Student: What surface does the binder cover on this target, a DUF1877 family protein from Corynebacterium?

Tutor: A patch where helices, strands and loops meet. Structures and outcomes here are all computational predictions, judged at the interface rather than measured.

Student: The target sequence is: MGIRYYAYPLHPDHYEAAAKDPRPFLSDDPLGDAWGLVPNGDGTSTMGGKAVPPMLYLDKCWPHLQRLTTTPLGGHSPAHALFAGEPTMLDGGVGWEGFSKALSPAEMKVIAEDLKDATLFDDRDAFEPTVIEDMPSELHYAQHYLEKAKDFAQEMSDKGLGAVYLIA

The starting minibinder, our first baseline, is: SEAFDRALDEIMQGWLPAMAAIDAKYAALGDPAKDPALARAQKEDERVPTTRIIEDLEALLENPDLSADERDYAVSFILQFQQDLKD

Folding the sequences together gives this model.
């Protein structure tokens, strides 16, 4: 069971509508986008058969990035807005409702600036070090996806775009 | 490249049916979402194909001719599957 993060570019003309309801601006198949799935026409799919479209995919890494952007006093750095939220767990522990949100072009510029120098390799306080032998692999996992978040935010900022994201 | 795409497709054609067979096995035994012992058993079975796909992707990375994008794609999946083994 895994709750994953997906984000897509949002044209500024769509921000007002997406702020009210982000769902129409999200992909119908975010995991298929992230994994590059190509339908073969016989019910099977080829994985990696196409380039990943313009998107940010963080796998299950999003809680690490939430913690990275939470200050020691419990406040949030500006970049936290890109990772904020959590799905709503359904009664009985079976399933969840996804969380989605739109971000303006102005928010993406602030997020991109805040993320420029972020790194996990020099800041072990961003992790919960419960198992020491696992620490290097957790750092590589989180750093890999942090770099993708930095690249996405910089691209949106450069192009004057907002974003819409989904945690589901 | 076409060679990379074919190699990746072969790897996935081994992994996807193995995972689907495990899903079907445990769906026939009950509801893993409501039975922690069943969920643990299913996760244990899934470790075999998940370990195999990590090994196959690591072997794919030994090709010195991979582009930067192809290498990043394979690394992303290795990291994802390694996290799945920890869950």
């Amino acid at each position: 069971m895994g709750i994953r993060y997906y984000a897509y570019p949002l044209h500024p003309d769509h921000y007002e509508a997406a702020a009210k309801d982000p769902r129409p601006f999200l992909s119908d198949d975010p995991l298929g986008d992230a994994w590059g799935l190509v339908p073969n026409g016989d019910g099977t799919s080829t994985m990696g058969g196409k380039a990943v479209p313009p998107m940010l995919y963080l796998d299950k890494c999003w809680p690490h990035l939430q913690r990275l952007t939470t200050t020691p006093l419990g406040g949030h750095s500006p970049a936290h807005a890109l990772f904020a939220g959590e799905p709503t767990m359904l009664d009985g522990g079976v399933g969840w409702e996804g969380f989605s949100k739109a971000l303006s072009p102005a928010e993406m510029k602030v997020i991109a600036e805040d993320l420029k120098d972020a790194t996990l390799f020099d800041d072990r306080d961003a992790f919960e070090p419960t198992v020491i032998e696992d620490m290097p692999s957790e750092l590589h996992y989180a750093q890999h996806y942090l770099e993708k978040a930095k690249d996405f935010a910089q691209e949106m900022s450069d192009k004057g775009l907002g974003a819409v994201y989904l945690i589901a | 490249s076409e060679a990379f795409d074919r190699a990746l497709d072969e790897i996935m054609q081994g992994w996807l049916p193995a995972m689907a067979a495990i899903d079907a096995k445990y769906a026939a035994l009950g509801d893993p979402a409501k039975d922690p012992a069943l969920a643990r058993a299913q996760k244990e079975d899934e470790r075999v194909p998940t370990t195999r796909i990590i090994e196959d992707l690591e072997a794919l990375l030994e090709n010195p001719d991979l582009s930067a994008d192809e290498r990043d794609y394979a690394v992303s999946f290795i990291l994802q599957f390694q996290q799945d083994l920890k869950d």

Round one changes the binder's L to A at position 79, in helix 3, where leucine packs against the target's Y141 and H144. Is that a predicted improvement?

Tutor: No, a large regression. No reliable binding pose emerges. Alanine is probably too short to cover those rings.

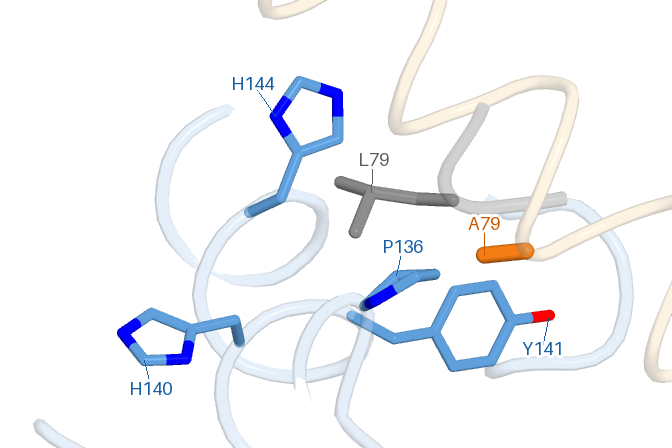
L to A at position 79 near target Y141 and H144, with the old side chain gray, the new one orange and target residues blue. In every panel, a dashed line is a polar contact in that particular model; a bond that most other predictions lack is treated as absent in the text.

Student: Next is Q to E at position 80. This helix 3 glutamine hydrogen-bonds to target W35, Y57 and Y145 and rests against Y57 and D59. Might binding be poorer?

Tutor: No, it should be similar, so Q80 stays. Glutamate gains a salt bridge to target R4, but loses the Y145 bond and sits near negatively charged D59. These effects may cancel.

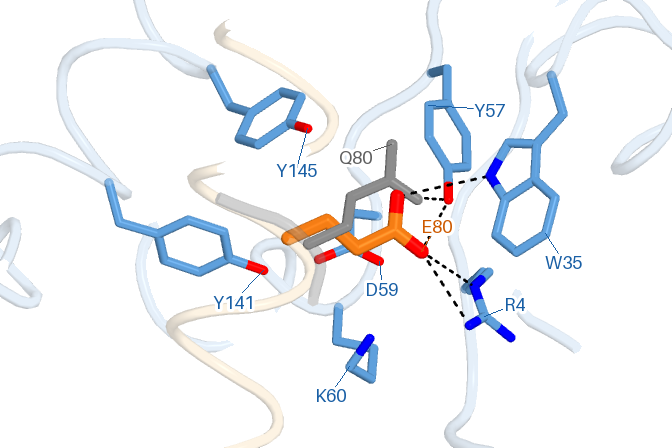
Q to E at position 80, with target R4, W35, Y57, D59 and Y145.

Student: Now come D to F at position 5, W to V at 15, D to Y at 72 and Q to L at 83. The originals respectively graze target G48, pack on W35, pair with K148 and lie against Y141. How does the interaction change?

Tutor: It is predicted to be greatly diminished, with no dependable pose. Lost aromatic packing or charge pairing could matter, but no single substitution can be blamed.

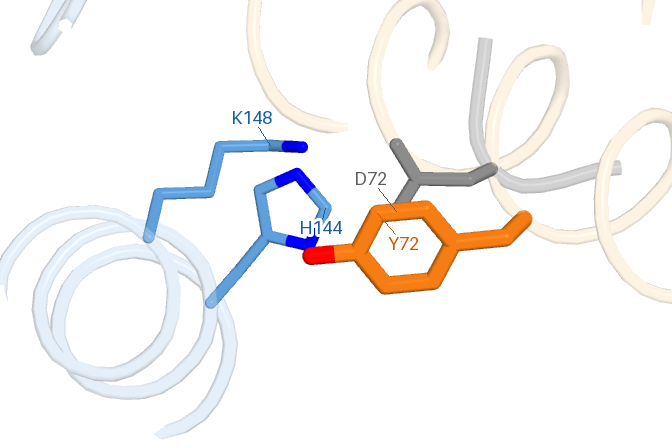
D to Y at position 72, overlaid on the earlier pose beside target H144 and K148.

Student: Is E to K at position 58, a helix 2 site without steady target contact, expected to enhance or reduce affinity?

Tutor: Enhance it, and this becomes the baseline. Lysine packs against target I132 and forms a salt bridge with D134, so a positive charge plausibly suits this acidic loop. Binder helix 1 also gains contacts with target M47 and G48.

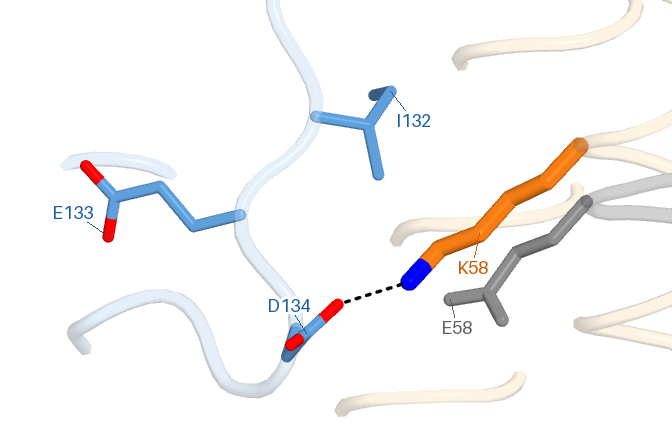
E to K at position 58, with target I132, E133 and D134.

Student: Does D to Y at position 84, where aspartate forms a salt bridge with target K60, improve on the baseline?

Tutor: No, the prediction is roughly equal, and D84 stays. Tyrosine only brushes K60. Binder D87 also pairs with that lysine, perhaps cushioning the loss.

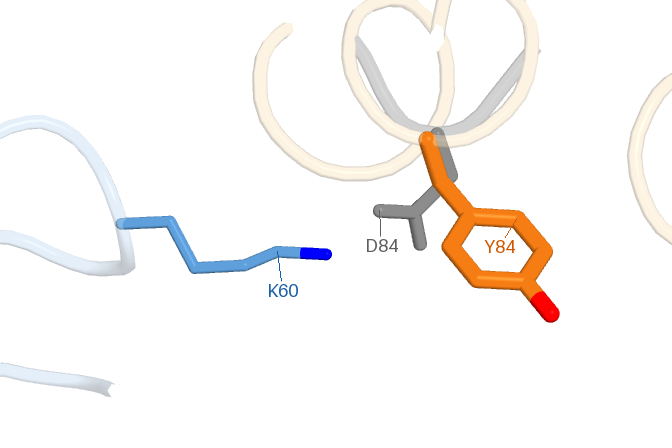
D to Y at position 84 beside target K60.

Student: Take D to F at position 9, W to Y at 15, Q to Y at 80 and D to L at 84. D9 contacts target T46 and M47, W15 touches W35, Q80 bonds to W35, Y57 and Y145, and D84 pairs with K60. An improvement?

Tutor: No, a large predicted regression, leaving no trustworthy pose. Bulky replacements may disrupt the polar contacts, though their effects cannot be separated.

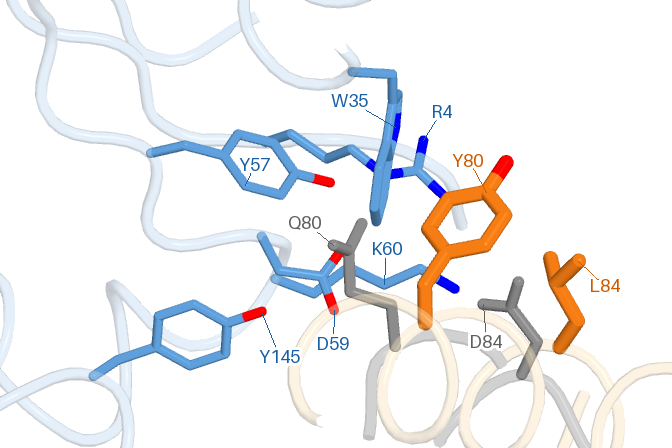
Q to Y at position 80 and D to L at 84, with target W35, Y57, D59, K60 and Y145.

Student: Next, D to R at position 23 and Y to F at 73. D23 has no regular contact, while Y73 hydrogen-bonds to the backbone of target A34, W35 and G36 and touches V52. Might this bind more poorly?

Tutor: No, it should bind better, and both are kept. F73 packs against target W35, G49 and K50, and binder F4 reaches G49. Losing the hydroxyl may let the ring settle differently. R23 stays off the target, but could contribute indirectly.

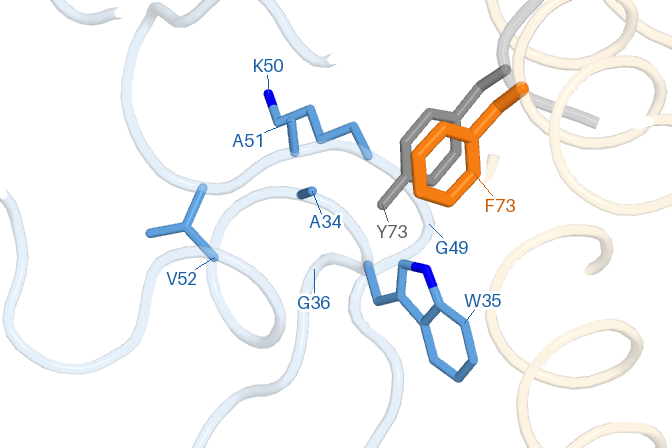
Y to F at position 73, with target A34, W35, G36, G49, K50 and V52.

Student: How does K to R at position 34, a binder loop site now lacking steady contact, alter the interaction?

Tutor: It is predicted to be essentially unaltered, so K34 remains. Arginine reaches target V94, apparently too peripheral a contact to matter.

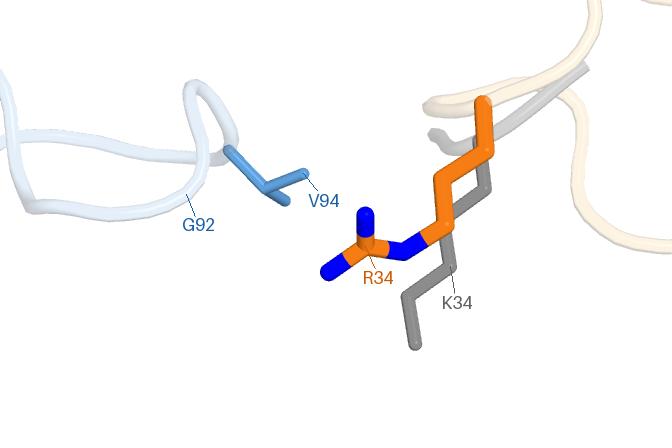
K to R at position 34, with target G92 and V94.

Student: Consider A to V at position 33, F to Y at 73, L to I at 79 and D to N at 87. A33 has no steady contact, F73 lies against target W35, G49 and K50, L79 against H144, and D87 pairs with K60. Enhancing or reducing?

Tutor: Expected to reduce affinity, so none is kept. V33 touches target V94 and I79 packs on Y141 and H144, but N87 loses the salt bridge. Y73 returns to W35's backbone and V52, while binder F4 leaves G49. That fits a preference for F73 without proving it.

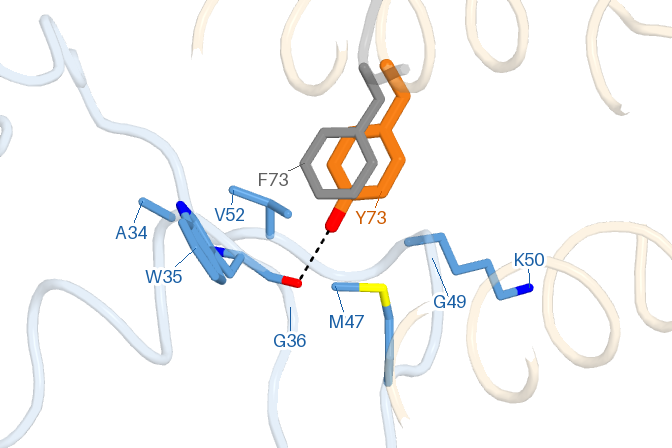
F to Y at position 73, with target W35, G49, K50 and V52.

Student: What about D to N at position 5 with L to F at 16, both in helix 1? D5 rests on target G48, and L16 has no steady contact. Better than the baseline?

Tutor: No, about equal in prediction, and neither is adopted. N5 donates a hydrogen bond to G48's backbone and F16 packs on target W35 and L37, yet these contacts bring no clear gain.

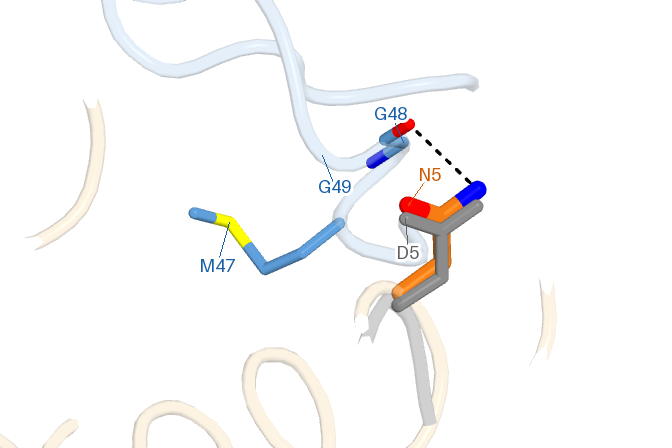
D to N at position 5, with target M47, G48 and G49.

Student: Is S to Q at position 76 an improvement? That helix 3 serine hydrogen-bonds to target H144.

Tutor: No, a predicted regression, so serine stays. Glutamine loses that bond and lies against target Y57 and Y145 instead. The site probably suits a short polar group.

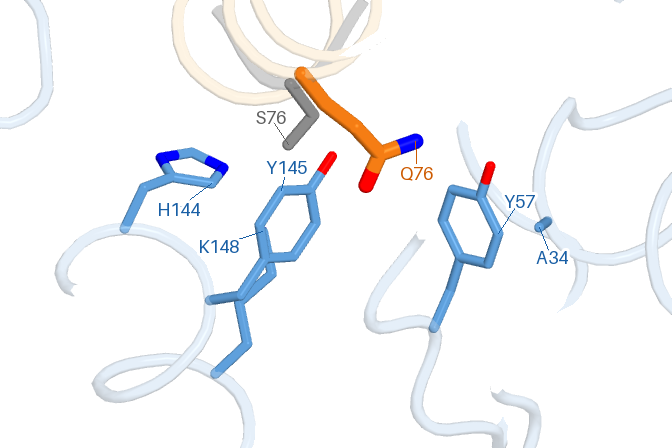
S to Q at position 76, with target Y57, H144 and Y145.

Student: Might L to F at position 16 alone, replacing a leucine without lasting target contact, weaken binding?

Tutor: No, binding should be similar, and the baseline holds. The ring again meets target W35 and L37, seemingly adding little by itself.

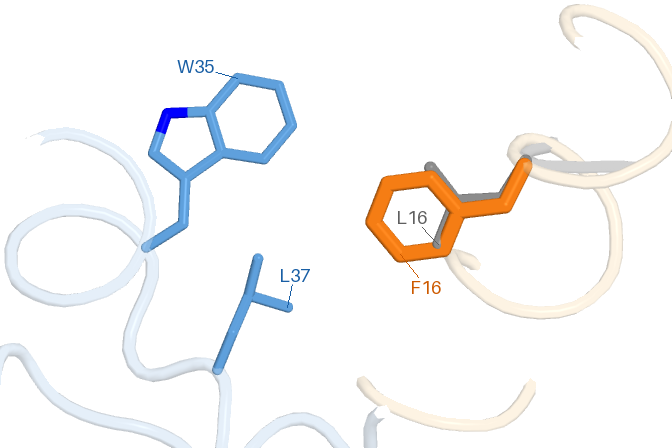
L to F at position 16, with target W35 and L37.

Student: And how does L to F at position 16 act alongside Q to M at 42, in helix 2? Neither original steadily touches the target.

Tutor: The modelled interaction is about unchanged, so neither is retained. F16 packs as before, and M42 makes no steady contact.

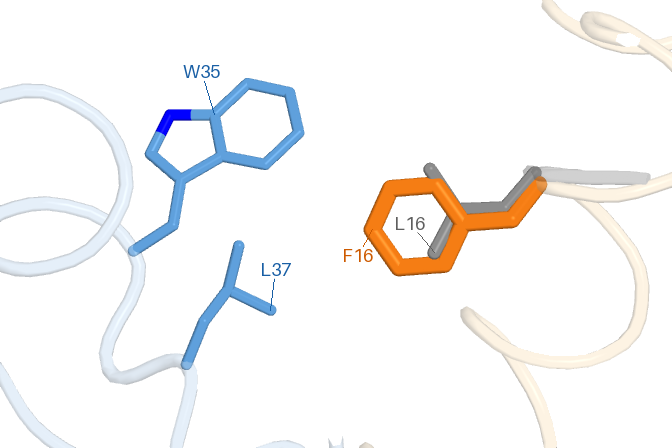
L to F at position 16 in this paired variant, beside target W35 and L37.

Student: Now D to E at position 72, L to N at 79, Q to H at 80 and K to G at 86. The originals respectively engage target K148, H144, the W35, Y57 and Y145 cluster, and E138. Is affinity enhanced or reduced?

Tutor: Expected to be sharply reduced, with no credible pose. Losing leucine echoes round one, but the other substitutions may also hurt.

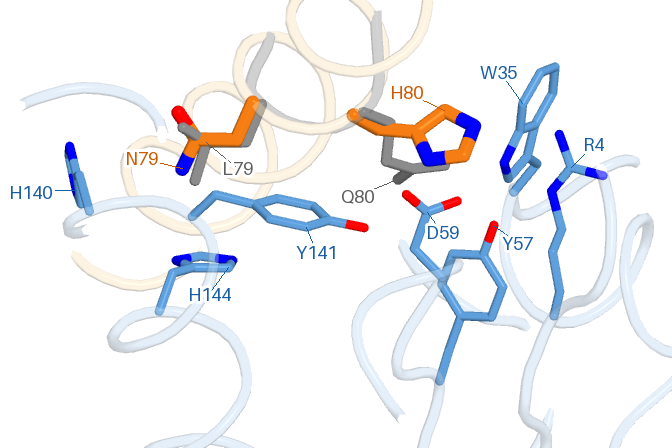
Q to H at position 80 and L to N at 79, overlaid on the earlier pose near target W35, Y57, Y141 and H144.

Student: Next are D to N at position 5, M to Y at 12, V to Q at 75 and Q to W at 80. D5 touches target G48, M12 packs on W35 and M47, V75 skims H144, and Q80 bonds to W35, Y57 and Y145. Does this beat the baseline?

Tutor: No, it is predicted to be far worse. Y12 adds target L37, but N5 only grazes its loop and Q75 has no steady contact. W80 packs on W35, Y57 and D59, keeping its hydrogen bond only to Y145. Crowding there is a possible cause.

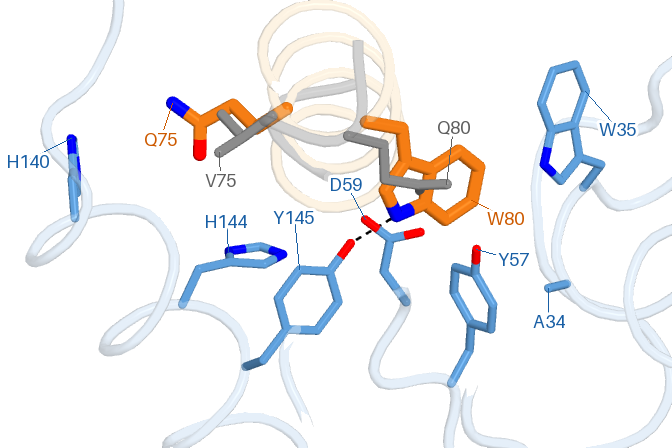
Q to W at position 80 and V to Q at 75, with target W35, Y57, D59, H144 and Y145.

Student: Take D to N at position 5, L to F at 16, P to A at 17 and R to K at 71. Of the originals, only D5 steadily touches the target, at G48. An improvement?

Tutor: Yes, a predicted improvement, and all are carried forward. N5 and F16 repeat their round ten contacts, K71 packs on target T130, and A17 has no steady contact. The first pair was neutral alone, so the gain seems to need A17, K71 or both. Replacing proline may steady helix 1.

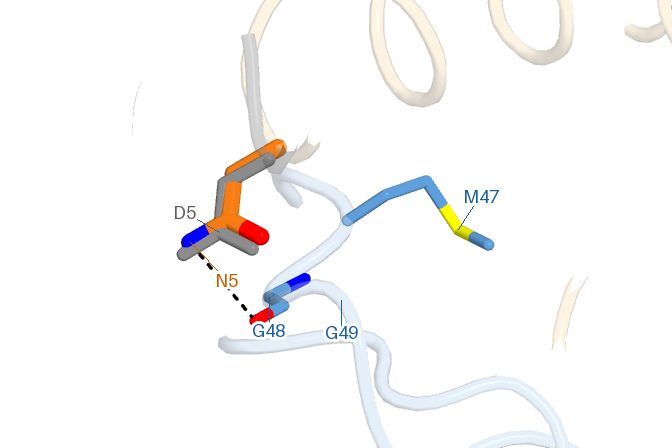
D to N at position 5, beside target M47, G48 and G49.

Student: Might S to G at position 1 with G to P at 14 bind more poorly? Neither the terminal serine nor the helix 1 glycine holds a target contact.

Tutor: No, it should bind better, making this the baseline. Neither new residue contacts the target, though binder F16 now also reaches target M47. Helix 1 may shift, but the contacts do not really explain the gain.

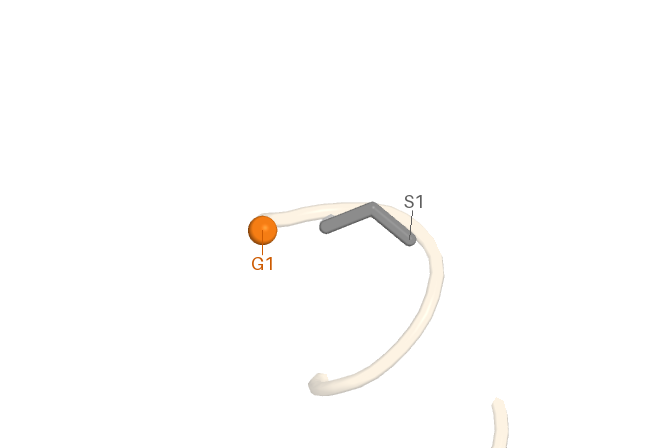
S to G at position 1, with no target residue close enough to draw.

Student: How does A to G at position 27, a helix 1 site without steady target contact, affect the interaction?

Tutor: No real change is predicted, and alanine stays. Glycine makes no steady contact either.

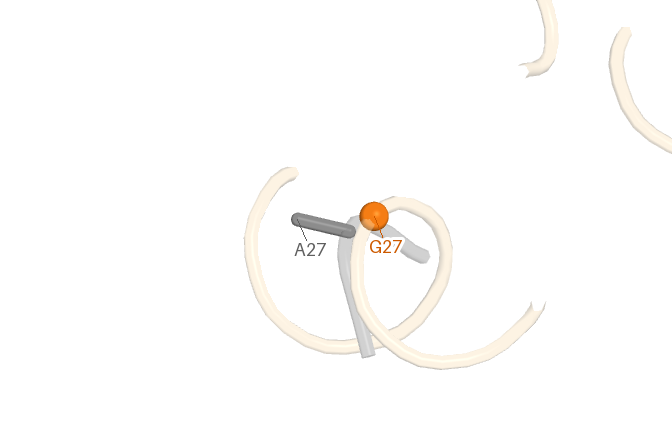
A to G at position 27, with no target residue near enough to show.

Student: Which design is best overall?

Tutor: The one from round seventeen, predicted to bind far better than the start. It carries the new residues G1, N5, P14, F16, A17, R23, K58, K71 and F73: GEAFNRALDEIMQPWFAAMAAIRAKYAALGDPAKDPALARAQKEDERVPTTRIIEDLKALLENPDLSADEKDFAVSFILQFQQDLKD

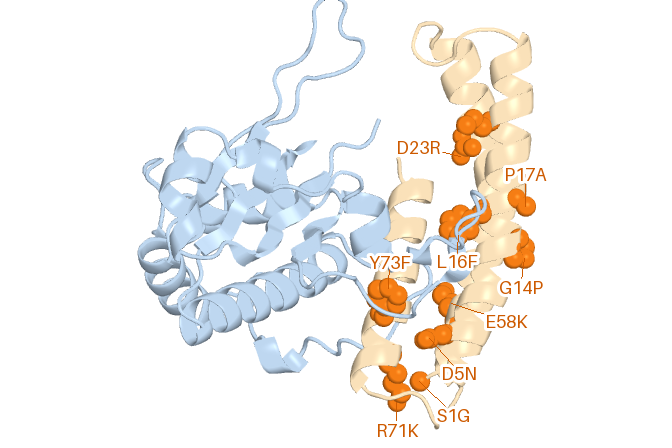
The final complex, with the target pale blue, the binder pale orange and changed side chains as orange spheres.

Student: What does this target want from a binder?

Tutor: The predictions favor hydrophobic cover for target W35 and M47, supplied between them by binder L8, M12, W15, F16, F73, F77 and F81, with N5, D9 and Q13 bonding to nearby target backbone.

In helix 3, they favor a substantial nonpolar side chain like L79 against target Y141 and H144, a short polar one like S76 bonding to H144, and glutamine or glutamate at 80 among W35, Y57 and Y145.

Around the edge, binder D72 pairs with target K148, K86 with E138, and D84 and D87 with K60, although D84 appears replaceable. K58 helps when introduced, but its contacts do not persist in the final model, where binder V75, I78 and L79 cover target I132.

The predictions argue against alanine at 79 and glutamine at 76. Aromatic rings at 80 also look risky, though they appear only alongside other substitutions.